Student: The target is a DNA breaking-rejoining protein from Enterobacteriaceae, or possibly one domain of it, with this sequence: MTKEQMTKRLQELAVILGREADISGSKADLEQRLAEWEEEAAGFDGEETGKEEVGNDASGDGMHSEQGLARVRMLKTAHMPACDAVTGKMLMFARASSVVLVNEAAVPALLADGLAEKIRE

The starting design is an 80-residue minibinder: SMLRRIRLRIQKRILKRRIDREARRIARENPGDPDFSLNWVPFEGGERMPVMVMPEELAGKRSTRLMMRYMEVREQLRRQ

Backbone model:
């Protein structure tokens, strides 16, 4: 990586870690600092705050629309973003044999992997 | 808003790494089930979304929260 690229990356990581970006030093110093900061950012998932209830009742109803959704029947149970075909709620879990709405772009991959099948109507 | 877009891209990359790590952890703890997998499936706008094949009882609050946060960050980027 160039020194410019490392500097930009450190500034990105500084925002994530809540630190000031330290871009001083030689290229070797930046390389070491970048590696250390990337490891810290990768371990950041240990800072879970609050046991907020994470259920199927997501507040994302305004994020999606009817455009670009396709109806499929699940062949296997999958932990994935989907919409319940009946309630319209966003779910993070689609059960085998259930009918869900998924983004049209996802349909070919789901079919190819054997996770879903098209509904004839 | 350039700085906000950069921040959101970093958050999305971090969440992807965490989702990948969580899927590997679940697979390691359940070695008897060959159906465990994680695929990043195409989504709108050329983006991808996570799809984990697993029994429902193994879908934990952590994996659900990570996937929800990933989709939220993606939507914020889409609005930019």
């Amino acid at each position: 990586m160039t020194k410019e690229q490392m500097t930009k990356r450190l500034q990105e990581l500084a925002v994530i870690l809540g630190r000031e970006a330290d871009i001083s030093g030689s290229k070797a110093d930046l390389e070491q600092r970048l590696a250390e900061w990337e490891e810290e950012a990768a371990g950041f998932d240990g800072e879970e705050t609050g046991k907020e209830e994470v259920g199927n009742d997501a507040s994302g109803d305004g994020m999606h629309s009817e455009q670009g959704l396709a109806r499929v029947r699940m062949l296997k149970t999958a932990h994935m973003p989907a919409c319940d075909a009946v309630t319209g709620k966003m779910l993070m879990f689609a059960r085998a044999s259930s009918v869900v709405l998924v983004n049209e772009a996802a349909v070919p991959a789901l079919l190819a992997d054997g996770l879903a099948e098209k509904i004839r109507e | 808003s350039m700085l906000r877009r950069i921040r959101l891209r970093i958050q999305k990359r971090i969440l992807k790494r965490r989702i990948d790590r969580e899927a590997r952890r679940i697979a390691r703890e359940n070695p008897g089930d060959p159906d465990f997998s994680l695929n990043w499936v195409p989504f709108e706008g050329g983006e991808r979304m996570p799809v984990m094949v697993m029994p429902e009882e193994l879908a934990g609050k952590r994996s659900t929260r990570l996937m929800m946060r990933y989709m939220e960050v993606r939507e914020q980027l889409r609005r930019q």

How does it sit?

Tutor: All the structures and outcomes here are computed, with no experimental check. The binder's first strand lies against target N103, A105, A106 and A109. Its second strand pairs backbones with target H79 and touches target M80, P81 and L115. The next loop reaches target F93 and R95, and the second helix covers target H79 and M92.

Student: What happens with I14A, V51F and M71I together? Binder I14 grazes target I16, V51 rests on target M80, and M71 on target P81.

Tutor: Computed binding goes down, and no reliable pose emerges. Phenylalanine may crowd the strand, or branched isoleucine may fit less well than flexible methionine, but the mutations can't be separated.

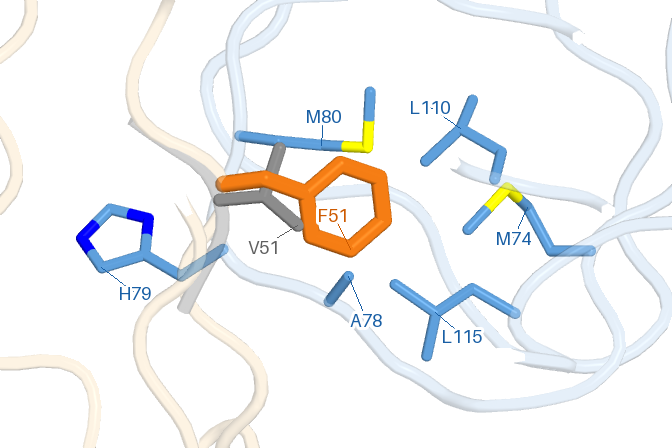
V51F near target H79, M80 and L115, with the old side chain gray, the new one orange and target residues blue. Throughout, dashed lines are the polar contacts of just the one model drawn; the text follows the consensus of the predictions, so the two can differ.

Student: And I10L? That first-helix isoleucine only brushes target R9, E12 and I16.

Tutor: Computed binding holds level. The pose moves and the leucine finds no lasting contact, so the original touches probably matter little.

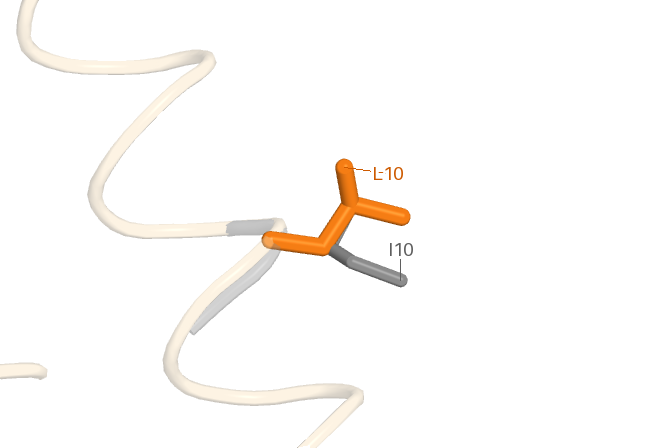
I10L, with no target residue near enough to draw.

Student: What about R17K, R18Q and E56Q? Binder R17 sits near the like-charged target R9, R18 has no stable partner, and E56 lies on target F93 and forms a salt bridge with target R95.

Tutor: There is little change in computed binding. In a shifted pose, K17 grazes target E39 and Q18 stays free. Q56 still lies on target F93 and hydrogen-bonds to target R95, so a neutral polar group seems able to stand in for the charge.

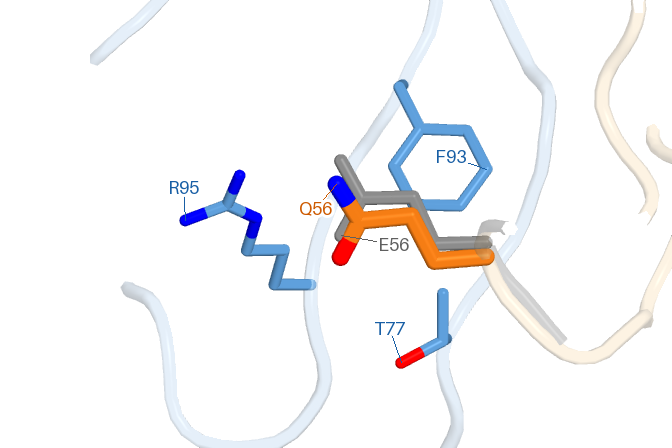
E56Q beside target T77, F93 and R95.

Student: And R18L alone, at that same unpartnered first-helix arginine?

Tutor: Computed binding goes up, making this the best design so far. The binder resettles with L18 against target E39 and E40. Binder R7 now touches target F44 and hydrogen-bonds to the backbone of target I16, while I10 meets target E47. Leucine is no natural partner for glutamates, so the gain may owe more to the helix resettling than to its own contacts.

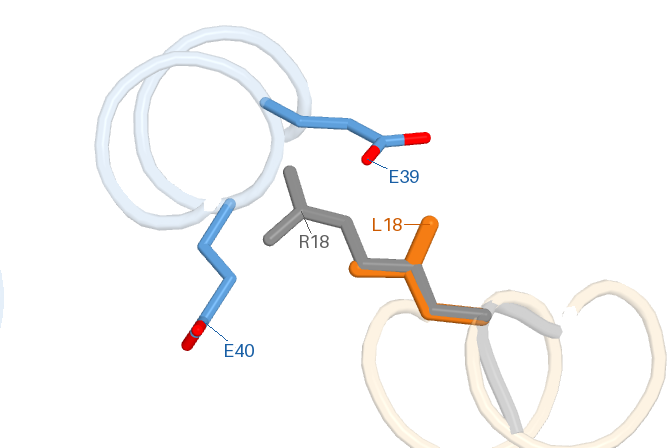
R18L beside target E39 and E40.

Student: Keeping L18, what do R5K, L15Q and E56T do? Binder R5 is free, L15 rests on target E40, and E56 holds target F93 and R95.

Tutor: Computed binding goes down sharply, with no trustworthy pose. Threonine may be too short to reach target R95 as glutamate and glutamine do, though losing L15 could also be responsible.

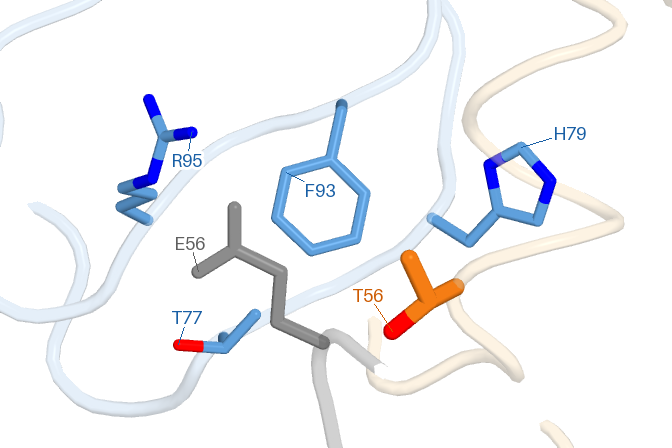
E56T near target H79, F93 and R95.

Student: How about R7L, R9M and L18G? Binder R7 touches target I16 and F44, R9 has a salt bridge to target D57, and L18 lies on target E39 and E40.

Tutor: Computed binding stays about the same. The pose shifts, all three positions let go of the target, and binder I10, R13 and L15 lose contacts too. These first-helix contacts appear dispensable, even those of L18.

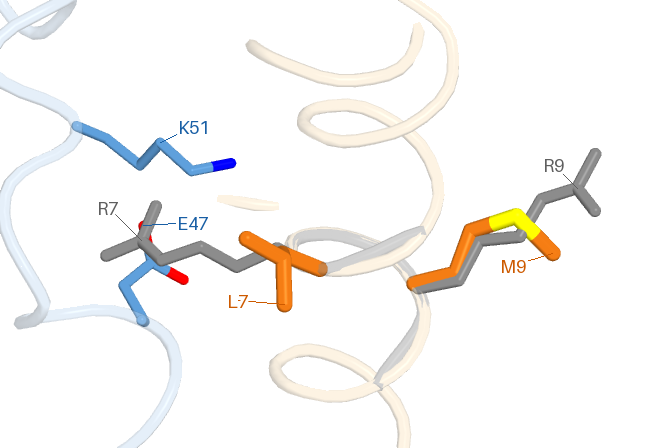
R7L and R9M near target E47 and K51.

Student: And R21K with E44D? Binder R21 forms a salt bridge with target E39, and E44, on the first strand, skims target S65, N103 and A105.

Tutor: Computed binding hardly moves. Lysine keeps the salt bridge, and aspartate leans on target Q67. Both preserve charge, which may be why they are tolerated.

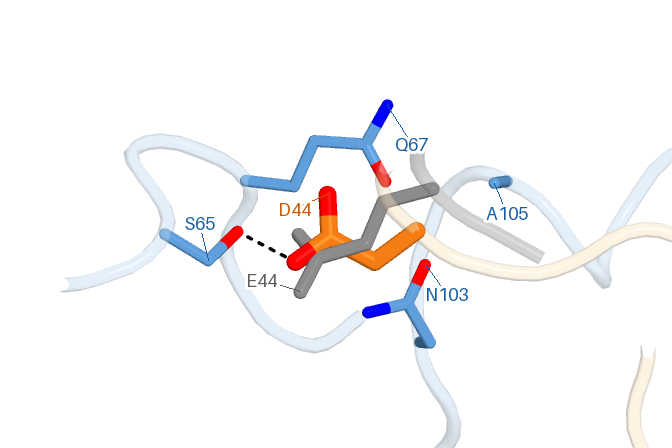
E44D among target S65, Q67, N103 and A105.

Student: What of I6H and R78Q? Binder I6 has no regular contact, while R78, late in the second helix, rests on target H64 and hydrogen-bonds to it.

Tutor: The pair leaves computed binding much as it is. Neither new residue holds the target, suggesting that the arginine's bond adds little.

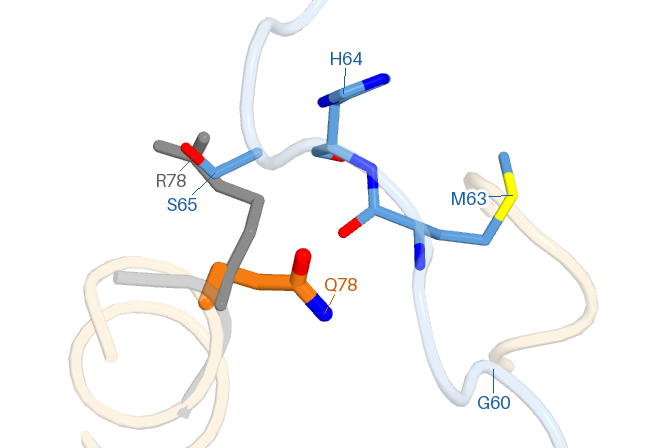
R78Q near target M63, H64 and S65.

Student: Then L18V, A59H and K61R? Binder L18 touches target E39 and E40, loop residue A59 touches target H79 and F93, and K61 is free.

Tutor: Computed binding is essentially unchanged. In a different pose, V18 meets target I16, R61 remains free, and binder R7 and I10 lose their contacts. H59 keeps the alanine's partners, so that site seems to have room for a ring.

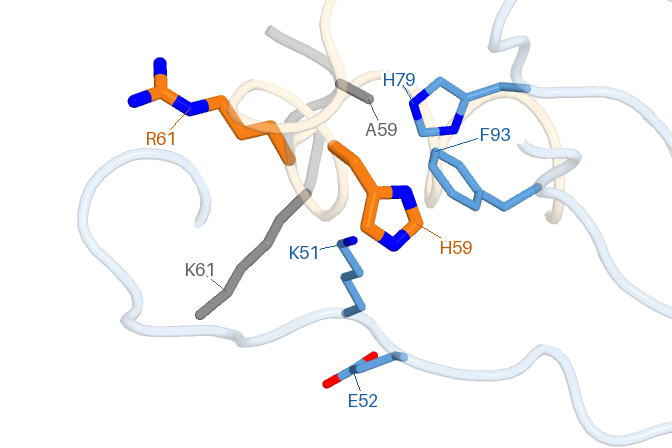
A59H and K61R near target K51, E52, H79 and F93.

Student: What does R9K do, given binder R9's salt bridge with target D57?

Tutor: It makes no real difference to computed binding. Lysine keeps the charge but loses the contact, again suggesting that this bridge is optional.

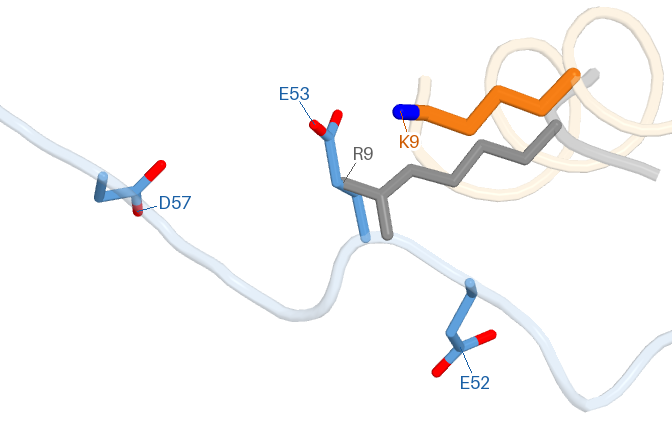
R9K near target E52, E53 and D57.

Student: How do V53Y, M54T and R62H fare? Binder V53 sits against target K76 and L115, M54 grazes target T77 and H79, and R62 pairs with target E39.

Tutor: Down goes computed binding, and the pose becomes uncertain. Tyrosine may be too bulky for the valine's place on the second strand. Shortening M54 or weakening the charge at 62 could also contribute.

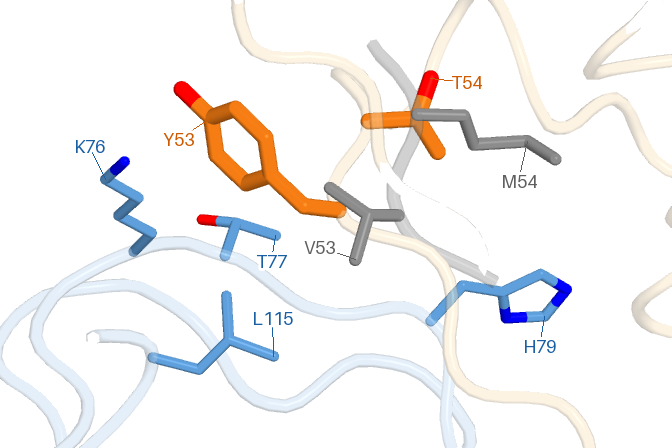
V53Y and M54T near target K76, T77, H79 and L115.

Student: And W40F with T64H? Binder W40, on the first strand, has no lasting target contact. T64 hydrogen-bonds to target H79 and lies against it and target M92.

Tutor: Computed binding goes up by a large margin, and this becomes the best design so far. F40 is still off the target, and H64 keeps only target M92. Binder M54 gains target F93, S63 settles against target H79, and M67 gains target P81, while A59 loses target H79 and M68 loses target M92. The interface seems to readjust, but this design can't show which mutation is responsible.

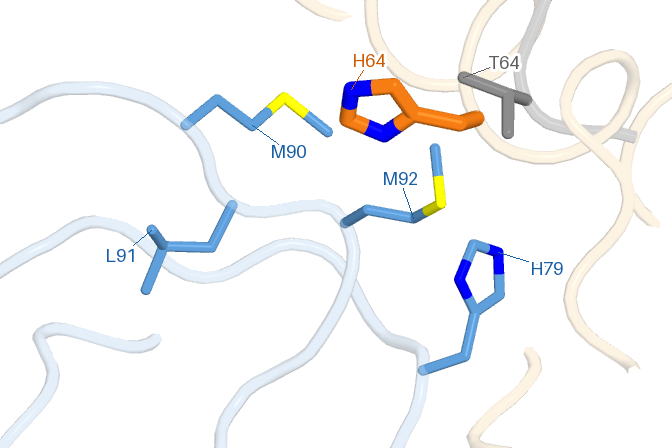
T64H beside target H79, M90 and M92.

Student: From there, what about R62K and S63L? Binder R62 has salt bridges to target E36 and E39, and S63 hydrogen-bonds to target H79.

Tutor: Computed binding goes down. K62 keeps the bridge to target E39 but merely touches target E36. L63 contacts target H79 without a hydrogen bond. Despite new packing elsewhere, binder M52 loses its packing on target H79, and R69 its bridge to target E40. Leucine may crowd a spot suited to a small polar residue, though the lysine could share the blame.

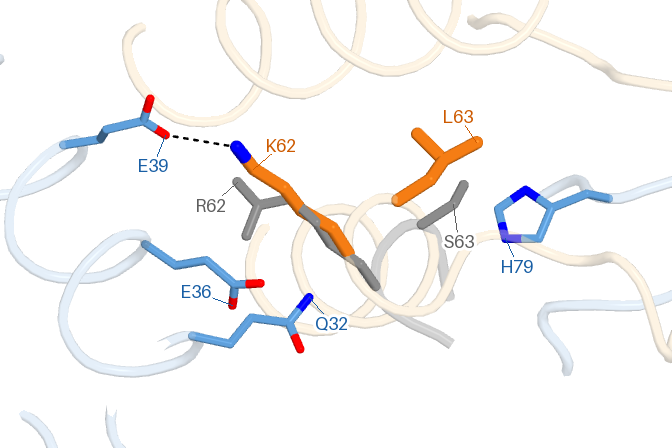
R62K and S63L near target E36, E39 and H79.

Student: What if H64T restores the threonine? Binder H64 rests on target M92.

Tutor: Computed binding remains about level. Threonine also rests on target M92, now joined by binder M67 and M68. Since F40 is still present, the earlier jump probably comes from W40F. Its contacts don't explain that, but it may affect how the binder's own fold settles. The best design so far keeps H64.

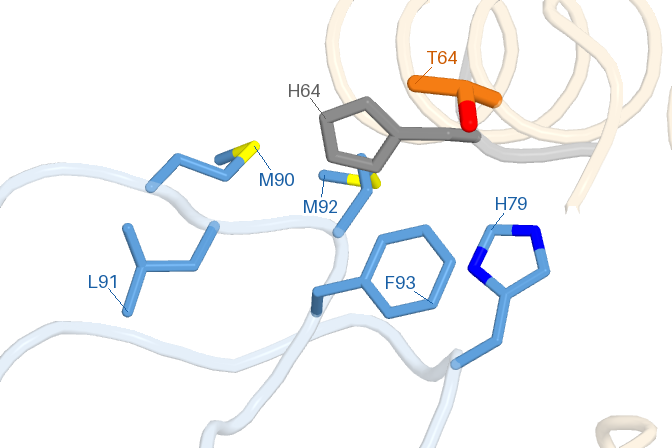
H64T beside target H79, M92 and F93.

Student: And I10R, L58S and G60P? Binder I10 lies on target F44 and E47, while loop residues L58 and G60 have no stable partners.

Tutor: Computed binding goes up, and all three carry forward in the best design so far. The pose changes: R10 only grazes target Q11, S58 is free, and binder R7 and I14 lose contacts. P60 lies against target H79 and F93, and binder M54 pairs backbones with target T77. Proline could stiffen the loop while offering a surface to those aromatic rings, but its share isn't isolated.

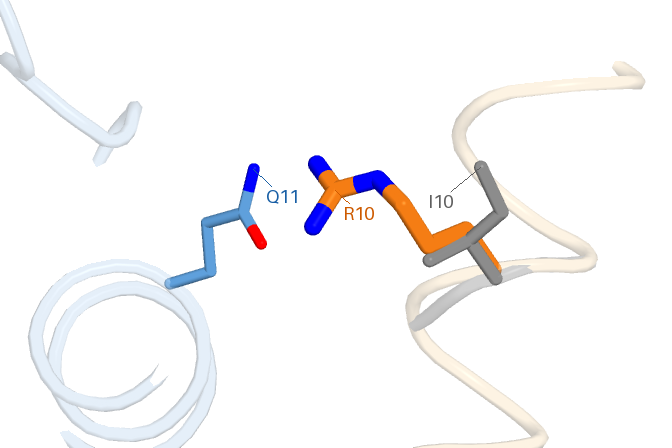
I10R near target Q11.

Student: What does E44D do in this setting, where binder E44 just brushes target N103?

Tutor: Computed binding shows no appreciable change. Aspartate makes the same light contact, so side-chain length seems unimportant here.

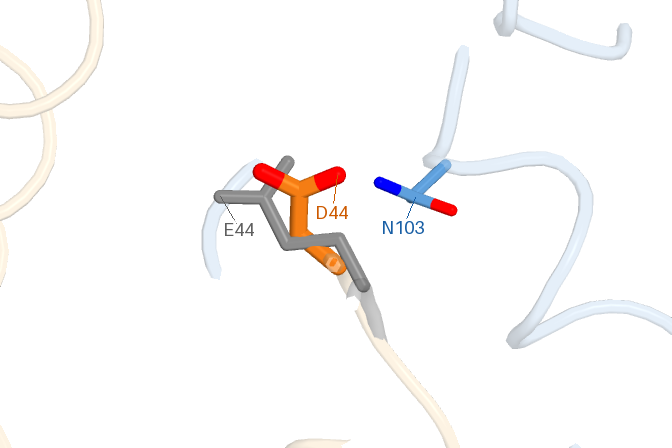
E44D beside target N103.

Student: Which design is best overall?

Tutor: The one with I10R, R18L, W40F, L58S, G60P and T64H. Its computed binding is far above the start, and its interface is predicted with confidence: SMLRRIRLRRQKRILKRLIDREARRIARENPGDPDFSLNFVPFEGGERMPVMVMPEESAPKRSHRLMMRYMEVREQLRRQ

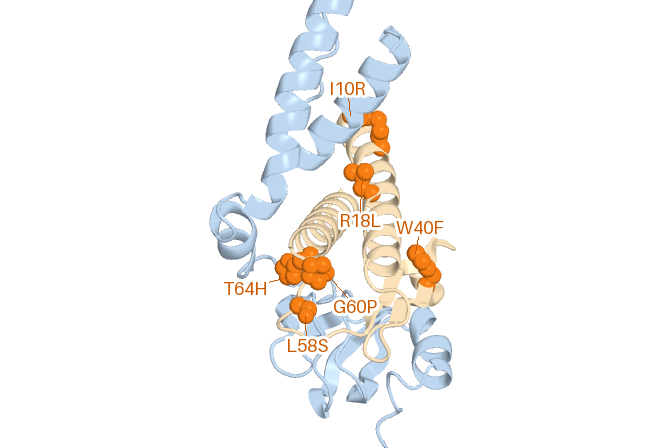
The final complex, with the target pale blue, the binder pale orange and side chains that differ from the start as orange spheres.

Student: So what does this target want from a binder?

Tutor: The predictions favor a second strand whose M52 and adjoining M54 pair backbones with target H79 and T77, with compact hydrophobic V51 and V53 against target M80 and L115. Binder V41, P42 and F43 cover target N103 to A109, though they are never varied. Binder M67, M68 and M71 supply flexible nonpolar packing around target P81, M90 and M92.

They also favor a long polar side chain at binder 56 for target R95, a small hydrogen-bonding one at 63 for target H79, and phenylalanine over tryptophan at 40. Proline at 60 fits against target H79 and F93, and position 64 accepts threonine or histidine. Leucine beats arginine at 18, but first-helix contacts shift readily and many seem expendable.

The changes to avoid are large aromatics at 51 or 53, threonine at 56, leucine at 63 and replacing R62. Each appears only alongside other mutations when computed binding goes down, so each remains a suspect rather than a proven cause.